# Side-chain changes in an antibody Fv modelled against a RelE/ParE family toxin

Target, a type II toxin-antitoxin system RelE/ParE family toxin from Burkholderiales: MRRFAVSVLPEAEADIREAFLWYRERSPLAADGFRSEVSEAIDDLAESAGVWPRDEDDVYRRVLRRFPYTIHYELAESVVNVLAVAHHSRRPGFWRDR

Starting Fv, numbered sequentially along each chain: VH: QVQLQESGPGLVAPSQSLSITCTVSGFSLSDYAVNWVRQPPGKGLEWLGMITRSGSTYYNSALKSRLSISKDNSKSQVFLKMNSLHTDDTARYYCARRQGRIGRYWGQGTTVTVSS VL: DIVLTQSPASLSASVGETVTITCRASGNVNSYLAWYQQKQGKSPQLLVYYASFLVDGVPSRFSGSGSGTQYSLKINSLQPDDFGSYYCQHSKGRPYTFGGGTKLEIK

In silico complex, binder last:
């Protein structure tokens, strides 16, 4: 049974789309791999959201294995809110300003 | 079962100090931050400050010079101290557990009256 | 500090009506906004977080909306149990200030 409902905010969906298109222009295989890994990682949060590291503001992070991206999310009640899917070169906390 | 309970002095004279204890159960203070909020009679809610899981403290900027928040994880207690009391500090004082940026679980509050 | 301005300050309505309470922020709070209900003599209770997500057990006749600096709480088909005060609070950054409150009275 799933422990958490997972919601992906529009800005995070845009992050995923931007990254996918960037990879697709360079390697369709990498783009497909990126989309697959992100989708699997987000879906896995329905079972594992509480196990990943969090900062002092209780924003959790899940680092992808094959791509230099991190899923940033909040966990409240039994709901996961994916805030960003960020390339590691982005400044920490950028999602708070958008 | 998550619970928070405030215990304070009830009546305090002006210029003295206020000490309130928030005793928590059903969770560890090493896992959750706690906020302090007050409400003067017939008025709205005012955020006073917080102590994070790691013990860092943050305060309402208007009250910062008079406030101190601390905790004892082993006793499951969070402490609020306010110095140099004025009659305007009369209020019901609450502690609340935060989950992320959300204050879901609140104590029942304790009333403090500042009067001569 | 971000100031939250709620309107109206007080409101009378009949059972079955729909009411809307607004919360205007002096700066962008990026949907880091919560709504609380406080019945007289009781502690505040969280209704809505992140602008639009309902806490488990809150009736679906409550809904939150908004973005940026403008947020609303809507109560459809008002019930007697909805009587009380309502507060918004932001958590964009510390201090986590509250709005001034809206007192909802049943006619």
């Amino acid at each position: 049974m799933r422990r958490f409902a997972v919601s992906v905010l529009p800005e995070a969906e845009a992050d995923i789309r931007e990254a996918f298109l960037w990879y697709r222009e360079r390697s369709p295989l990498a783009a497909d791999g990126f989309r697959s890994e992100v989708s699997e990682a987000i879906d896995d949060l329905a079972e594992s959201a509480g196990v990943w590291p969090r900062d002092e503001d209780d924003v959790y992070r899940r680092v992808l294995r094959r791509f230099p991206y991190t899923i940033h999310y909040e966990l409240a009640e039994s709901v996961v809110n994916v805030l960003a899917v960020a390339h590691h070169s982005r400044r920490p906390g950028f999602w708070r300003d958008r | 079962q998550v619970q928070l309970q405030e215990s304070g002095p009830g009546l305090v004279a002006p210029s003295q100090s206020l000490s309130i204890t928030c005793t928590v159960s059903g969770f560890s203070l090493s896992d959750y931050a706690v906020n302090w909020v007050r409400q003067p009679p017939g008025k709205g809610l005012e955020w006073l400050g917080m102590i994070t899981r790691s013990g860092s403290t943050y305060y309402n900027s208007a009250l910062k010079s008079r406030l101190s928040i601390s905790k004892d994880n082993s006793k499951s207690q969070v402490f609020l101290k306010m110095n140099s009391l004025h009659t305007d500090d009369t209020a019901r004082y609450y502690c609340a557990r935060r989950q992320g940026r959300i204050g879901r679980y609140w104590g029942q509050g304790t009333t403090v009256t500042v009067s001569s | 500090d971000i100031v939250l301005t709620q309107s109206p300050a007080s409101l009378s309505a009949s059972v079955g009506e729909t009411v809307t309470i607004t919360c205007r922020a002096s700066g962008n709070v990026n949907s880091y906004l919560a709504w609380y209900q406080q019945k007289q003599g009781k502690s505040p209770q969280l209704l809505v977080y992140y602008a639009s997500f309902l806490v488990d057990g809150v009736p679906s006749r409550f809904s939150g909306s908004g973005s940026g600096t403008q947020y609303s709480l809507k109560i459809n088909s008002l019930q007697p149990d909805d009587f009380g005060s309502y507060y918004c609070q932001h958590s964009k950054g510390r201090p986590y200030t509250f709005g001034g409150g809206t007192k909802l009275e049943i006619k």

All structures and outcomes described here were computed, and no affinity was measured.

Candidate 1. VH S54N + VH R104K + VL Y49V were applied to the starting Fv, the first reference. VH S54 (CDR-H2) had hydrogen-bonded to target E56, VH R104 (CDR-H3) had paired with target E77, and framework VL Y49 had covered target A76 and E77. The candidate ranked worse. Lysine kept the salt bridge, asparagine merely rested against E56, and valine, perhaps too short to replace the ring, touched V79 instead.

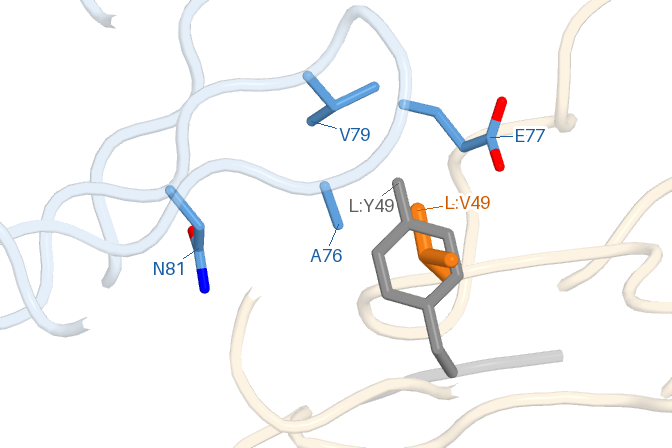
VL Y49V near target A76, E77 and V79, with the old side chain gray, the new one orange and target residues blue. These views use one predicted model apiece and draw its polar contacts as dashes; the description keeps to bonds found in a majority of the models.

Candidate 2. VL Y32F + VL F53Y + VL K92R altered each light-chain CDR. Y32 had grazed target E74, L83 and W95, F53 had lain against target N81, and K92 had brushed target R96 and D97. The modelled interaction got stronger, making this the reference. VL F32 met hydrophobic L83, VL Y53 contacted V79 and hydrogen-bonded to S7, and VL R92 bonded to the D97 backbone. Any of these could have helped.

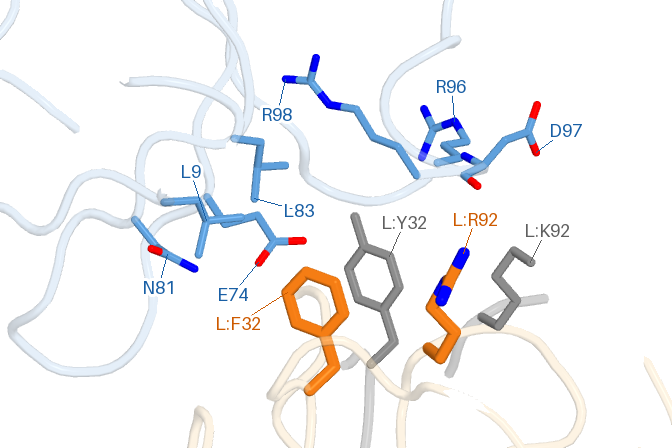
VL Y32F and VL K92R with target L9, L83, R96 and D97.

Candidate 3. In VH D31N + VH S56T + VL N30G, D31 (CDR-H1) had bonded through its backbone to target R54, S56 (CDR-H2) had skimmed target E56, and N30 (CDR-L1) had bonded to the target R98 backbone. The ranking was essentially unchanged, and the reference stayed. VH N31 kept the backbone bond. A new hydrogen bond from VH T56 to E56 may have offset those lost by VL residues 30 and 92.

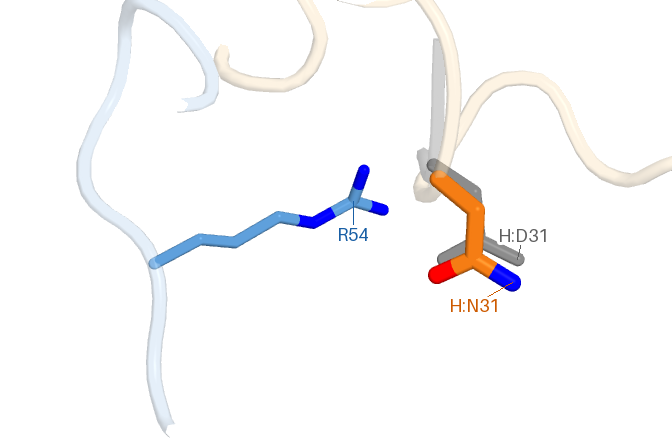
VH D31N beside target R54.

Candidate 4. VH Q99R replaced a CDR-H3 glutamine that had only slight contact with target D58 and L75. The result was a predicted loss. Arginine hydrogen-bonded to target Y60 but approached target R54, so repulsion between positive charges probably outweighed the new bond.

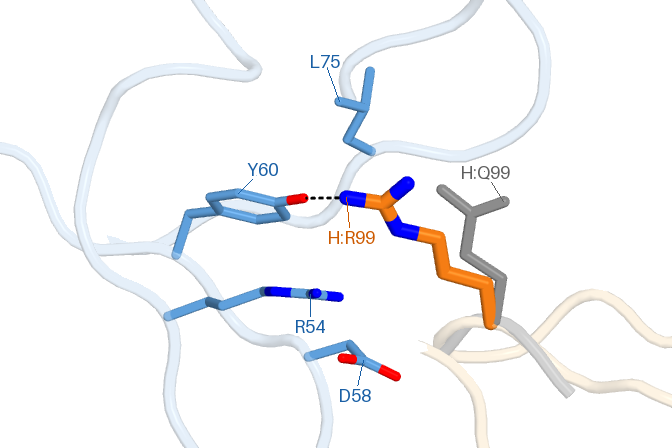
VH Q99R with target R54, D58, Y60 and L75.

Candidate 5. VH R101Y + VL D56Q removed two charges. R101 (CDR-H3) had formed a salt bridge with target E74, whereas D56 (CDR-L2) had scarcely reached target S78. By the model, the candidate was far less likely to bind. Tyrosine lay against E74 without pairing with its charge, and VL Y50 lost contact with target A76 and V79. Since glutamine remained peripheral, the missing salt bridge was the likelier cause.

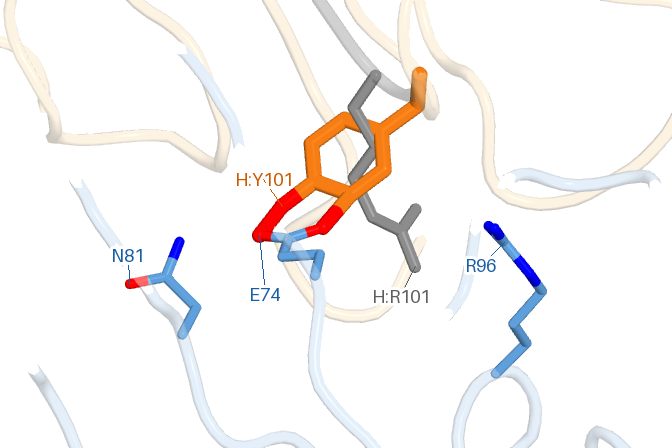
VH R101Y with target E74, N81 and R96.

Candidate 6. VH G100A added a methyl group in CDR-H3, where the glycine backbone had hydrogen-bonded to target D58. It ranked better and became the reference. That bond was absent from the new model, but alanine sat against target A76 and VL F32 reached target L9. The methyl plausibly filled a small nonpolar gap.

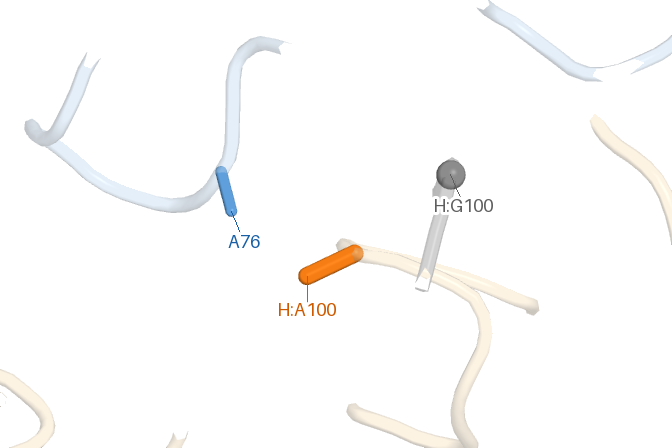
VH G100A beside target A76, with the old binder superposed on the new pose.

Candidate 7. VH G103M changed a CDR-H3 residue without stable target contact. The predicted interaction stayed about level, and the change was not kept. Neighbouring contacts shifted, but methionine did not engage the target either, which probably explained the indifference.

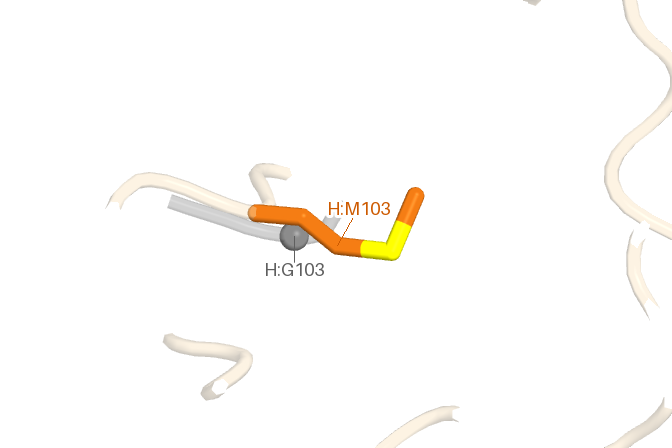
VH G103M, with no target residue near enough to be drawn.

Candidate 8. VH Q99N + VL S52K shortened the glutamine, by then resting on target A76, and replaced a CDR-L2 serine that made no lasting contact. There was no clear predicted gain or loss, so the reference stood. Asparagine hydrogen-bonded to target E77, apparently an even trade, while lysine found no partner.

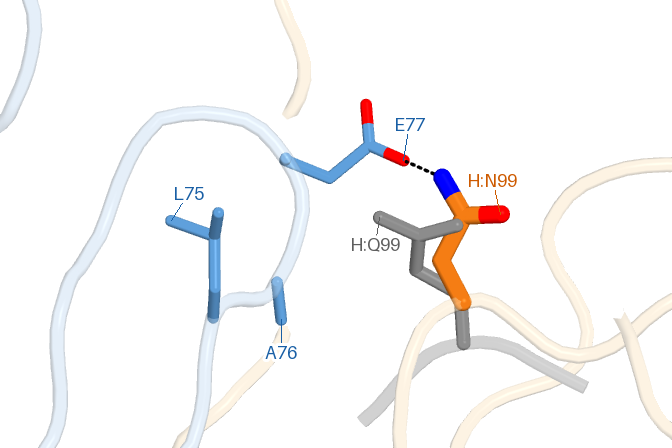
VH Q99N with target L75, A76 and E77.

Candidate 9. VH R104K + VL Y50I changed the partner of target E77 and a CDR-L2 tyrosine that had hydrogen-bonded to target E74 while covering A76, V79 and N81. The modelled interaction got much weaker. Lysine again preserved the salt bridge, but isoleucine retained only N81. Losing the ring and its hydroxyl seemed the main cost, although lysine, present in two predicted losses, could not be cleared.

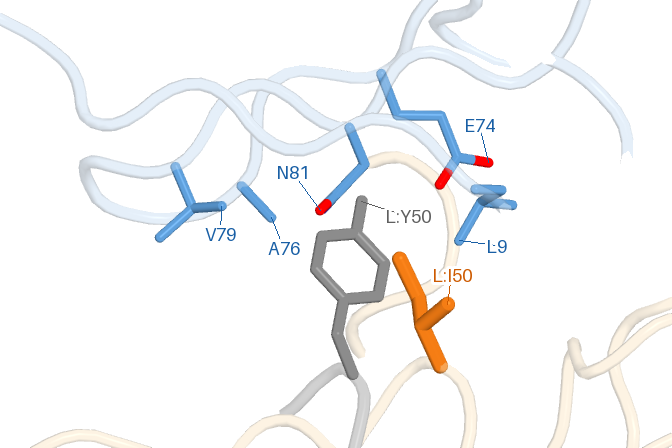
VL Y50I with target E74, A76, V79 and N81.

Candidate 10. VH R53G + VH S54T changed adjacent CDR-H2 residues. R53 had lain along target R54 despite their like charges, bonded to the D55 backbone and paired with D58, while S54 had bonded to target E56. The candidate ranked far worse. No reliable pose emerged, so new contacts could not be assigned, but removing arginine plausibly deprived this acidic target loop of an anchor.

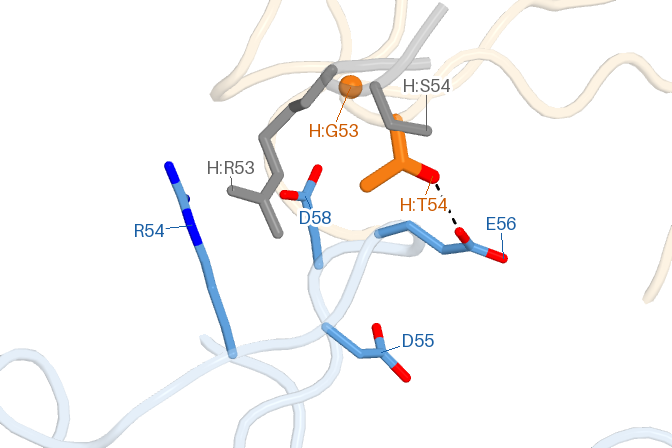
VH R53G and VH S54T with target R54, D55, E56 and D58.

Candidate 11. In VH Y58L + VL Y53E, the first tyrosine (CDR-H2) had just reached target E56, and the second (CDR-L2) had rested on target S7 and V79. A large predicted loss followed. Leucine made no stable contact, and glutamate kept only V79. VL N30 and VL F32 also lost target E11 and L9, respectively. A carboxylate may have suited the nonpolar valine and generally acidic surface poorly.

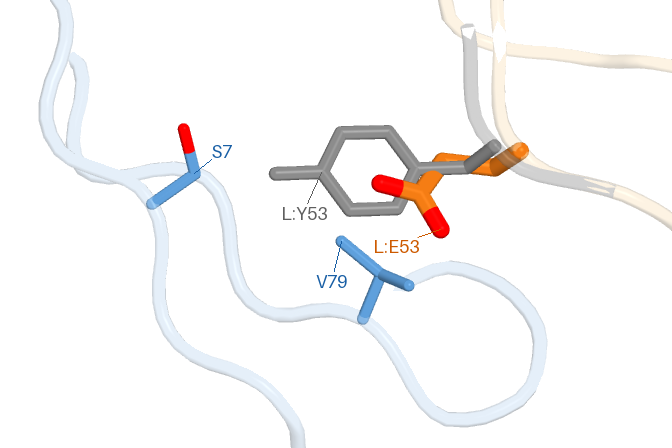
VL Y53E with target S7 and V79.

Candidate 12. VH A33G + VH S54G removed a CDR-H1 methyl with no steady target contact and the serine bonded to target E56. By the model, this candidate was more likely to bind, and it became the reference. VH G33 remained out of contact and VH G54 only grazed E56, but VH R53 now lay against that glutamate. Added room or flexibility may have let the loop settle, and the serine's bond appeared dispensable.

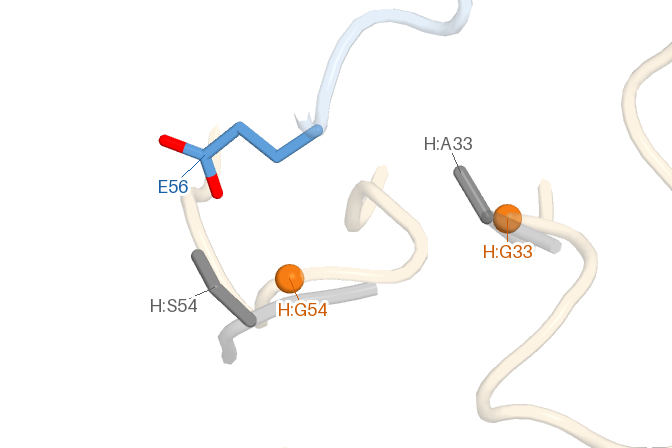
VH A33G and VH S54G with target E56.

Candidate 13. VH A100L enlarged an alanine that lightly touched target E74 and A76. It ranked far worse. Leucine contacted A76, but VH R101 lost its packing against E74, and both VH R104 and VL Y49 lost theirs against target E77. A site with room for a methyl was probably wedged open by the larger group.

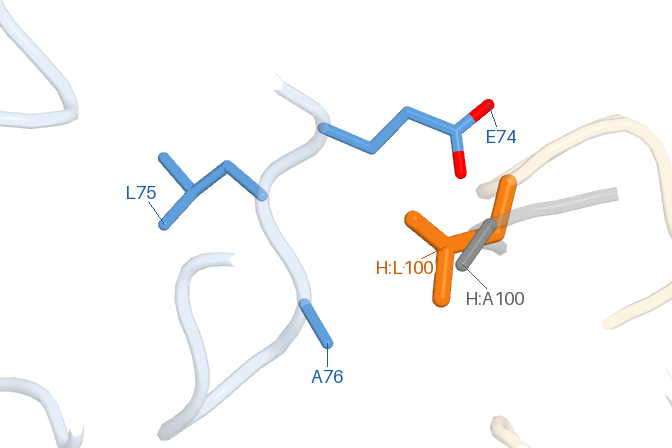
VH A100L with target E74, L75 and A76.

Candidate 14. VH T52H + VL Y49I replaced a CDR-H2 threonine hydrogen-bonded to target E56 and the framework tyrosine spanning target A76, E77 and V79. The ranking barely moved, and neither change was retained. Histidine lay against E56 and bonded to target D57. Isoleucine, unlike valine earlier, kept all three contacts, suggesting that coverage mattered more than aromaticity.

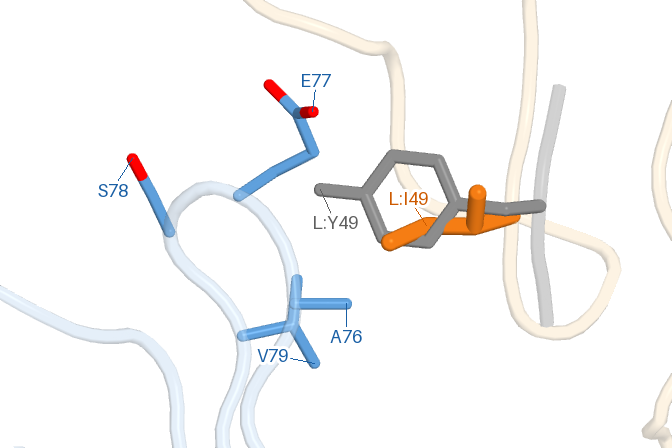
VL Y49I with target A76, E77, S78 and V79.

Candidate 15. VH A100N + VL Y49W enlarged the alanine beside target E74 and A76 and the tyrosine over target A76, E77 and V79. The modelled interaction weakened greatly. Asparagine pressed on E74, tryptophan lost V79, and both VH R53 and VH R98 lost salt bridges to target D58. Crowding at VH position 100 would fit the leucine result, though tryptophan may have contributed.

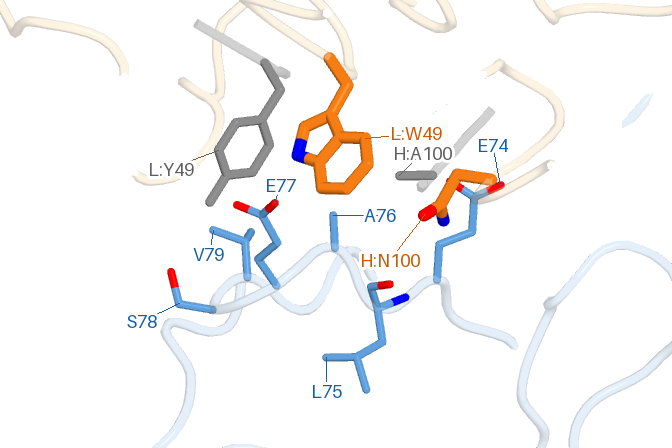
VH A100N and VL Y49W with target E74 through V79.

Candidate 16. VH R98V + VH Q99N changed two CDR-H3 residues. R98 had formed salt bridges with target D57 and D58, and Q99 had skimmed target L75, A76 and E77. The pair gave a predicted gain and was kept. Asparagine hydrogen-bonded to the L75 backbone, while valine hardly touched D58, and VH R53 also lost its D58 salt bridge. These contacts did not readily explain the gain, and Q99N had appeared neutral in another combination.

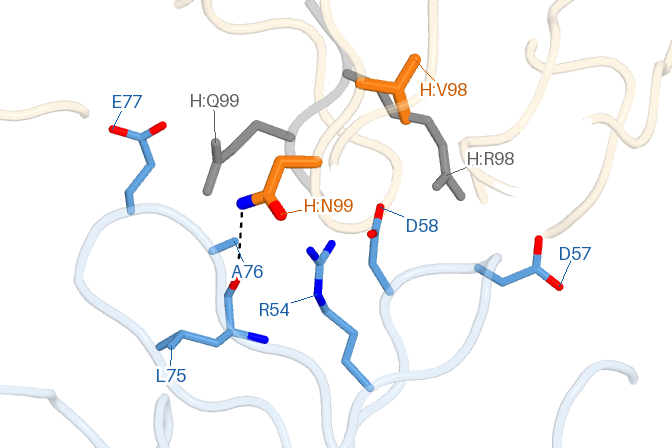
VH R98V and VH Q99N with target R54, D57, D58 and L75 through E77.

Candidate 16 was the best overall, ranking far better than the start, with a confidently predicted interface. It carried VH A33G + S54G + R98V + Q99N + G100A and VL Y32F + F53Y + K92R.

Final Fv: VH: QVQLQESGPGLVAPSQSLSITCTVSGFSLSDYGVNWVRQPPGKGLEWLGMITRGGSTYYNSALKSRLSISKDNSKSQVFLKMNSLHTDDTARYYCARVNARIGRYWGQGTTVTVSS VL: DIVLTQSPASLSASVGETVTITCRASGNVNSFLAWYQQKQGKSPQLLVYYASYLVDGVPSRFSGSGSGTQYSLKINSLQPDDFGSYYCQHSRGRPYTFGGGTKLEIK

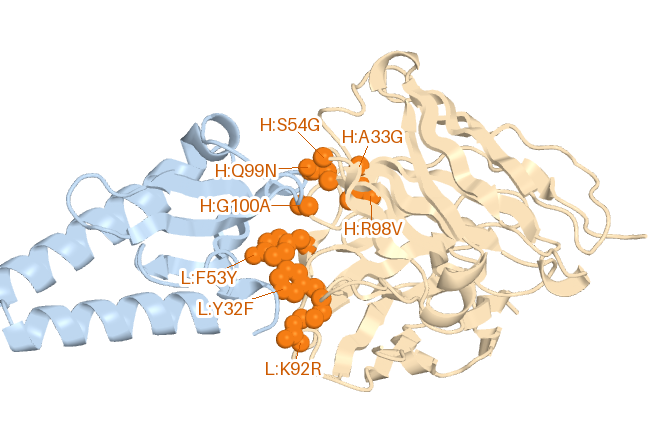
The final complex, with the target pale blue, the binder pale orange and side chains differing from the start as orange spheres.

The predictions favored meeting this target's acidic residues with well-placed positive charges: VH R101 at E74, VH R104 at E77 and VL R94 at D57. VH R53 lay along the target's R54–E56 loop, with the hydroxyls of VH T52 and VH S56 bonding to E56. Over target A76, V79 and N81, the models favored broad side chains, with tyrosine at VL 50 and 53 and tyrosine or isoleucine at VL 49. VL F32 covered target L9 and L83, flanked by hydrogen bonds from VL N30 to target E11 and from VL R92 to the target R98 backbone.

Small residues were favored elsewhere, namely alanine at VH 100 and, as a pair, glycines at VH 33 and 54, as was the combination of VH V98 and N99. Not every salt bridge was needed. The predictions argued against arginine at VH 99 and anything bulkier than alanine at VH 100. Less directly, since other changes accompanied them, they also disfavored glutamate at VL 53 and the removal of VH R53, VH R101 or VL Y50.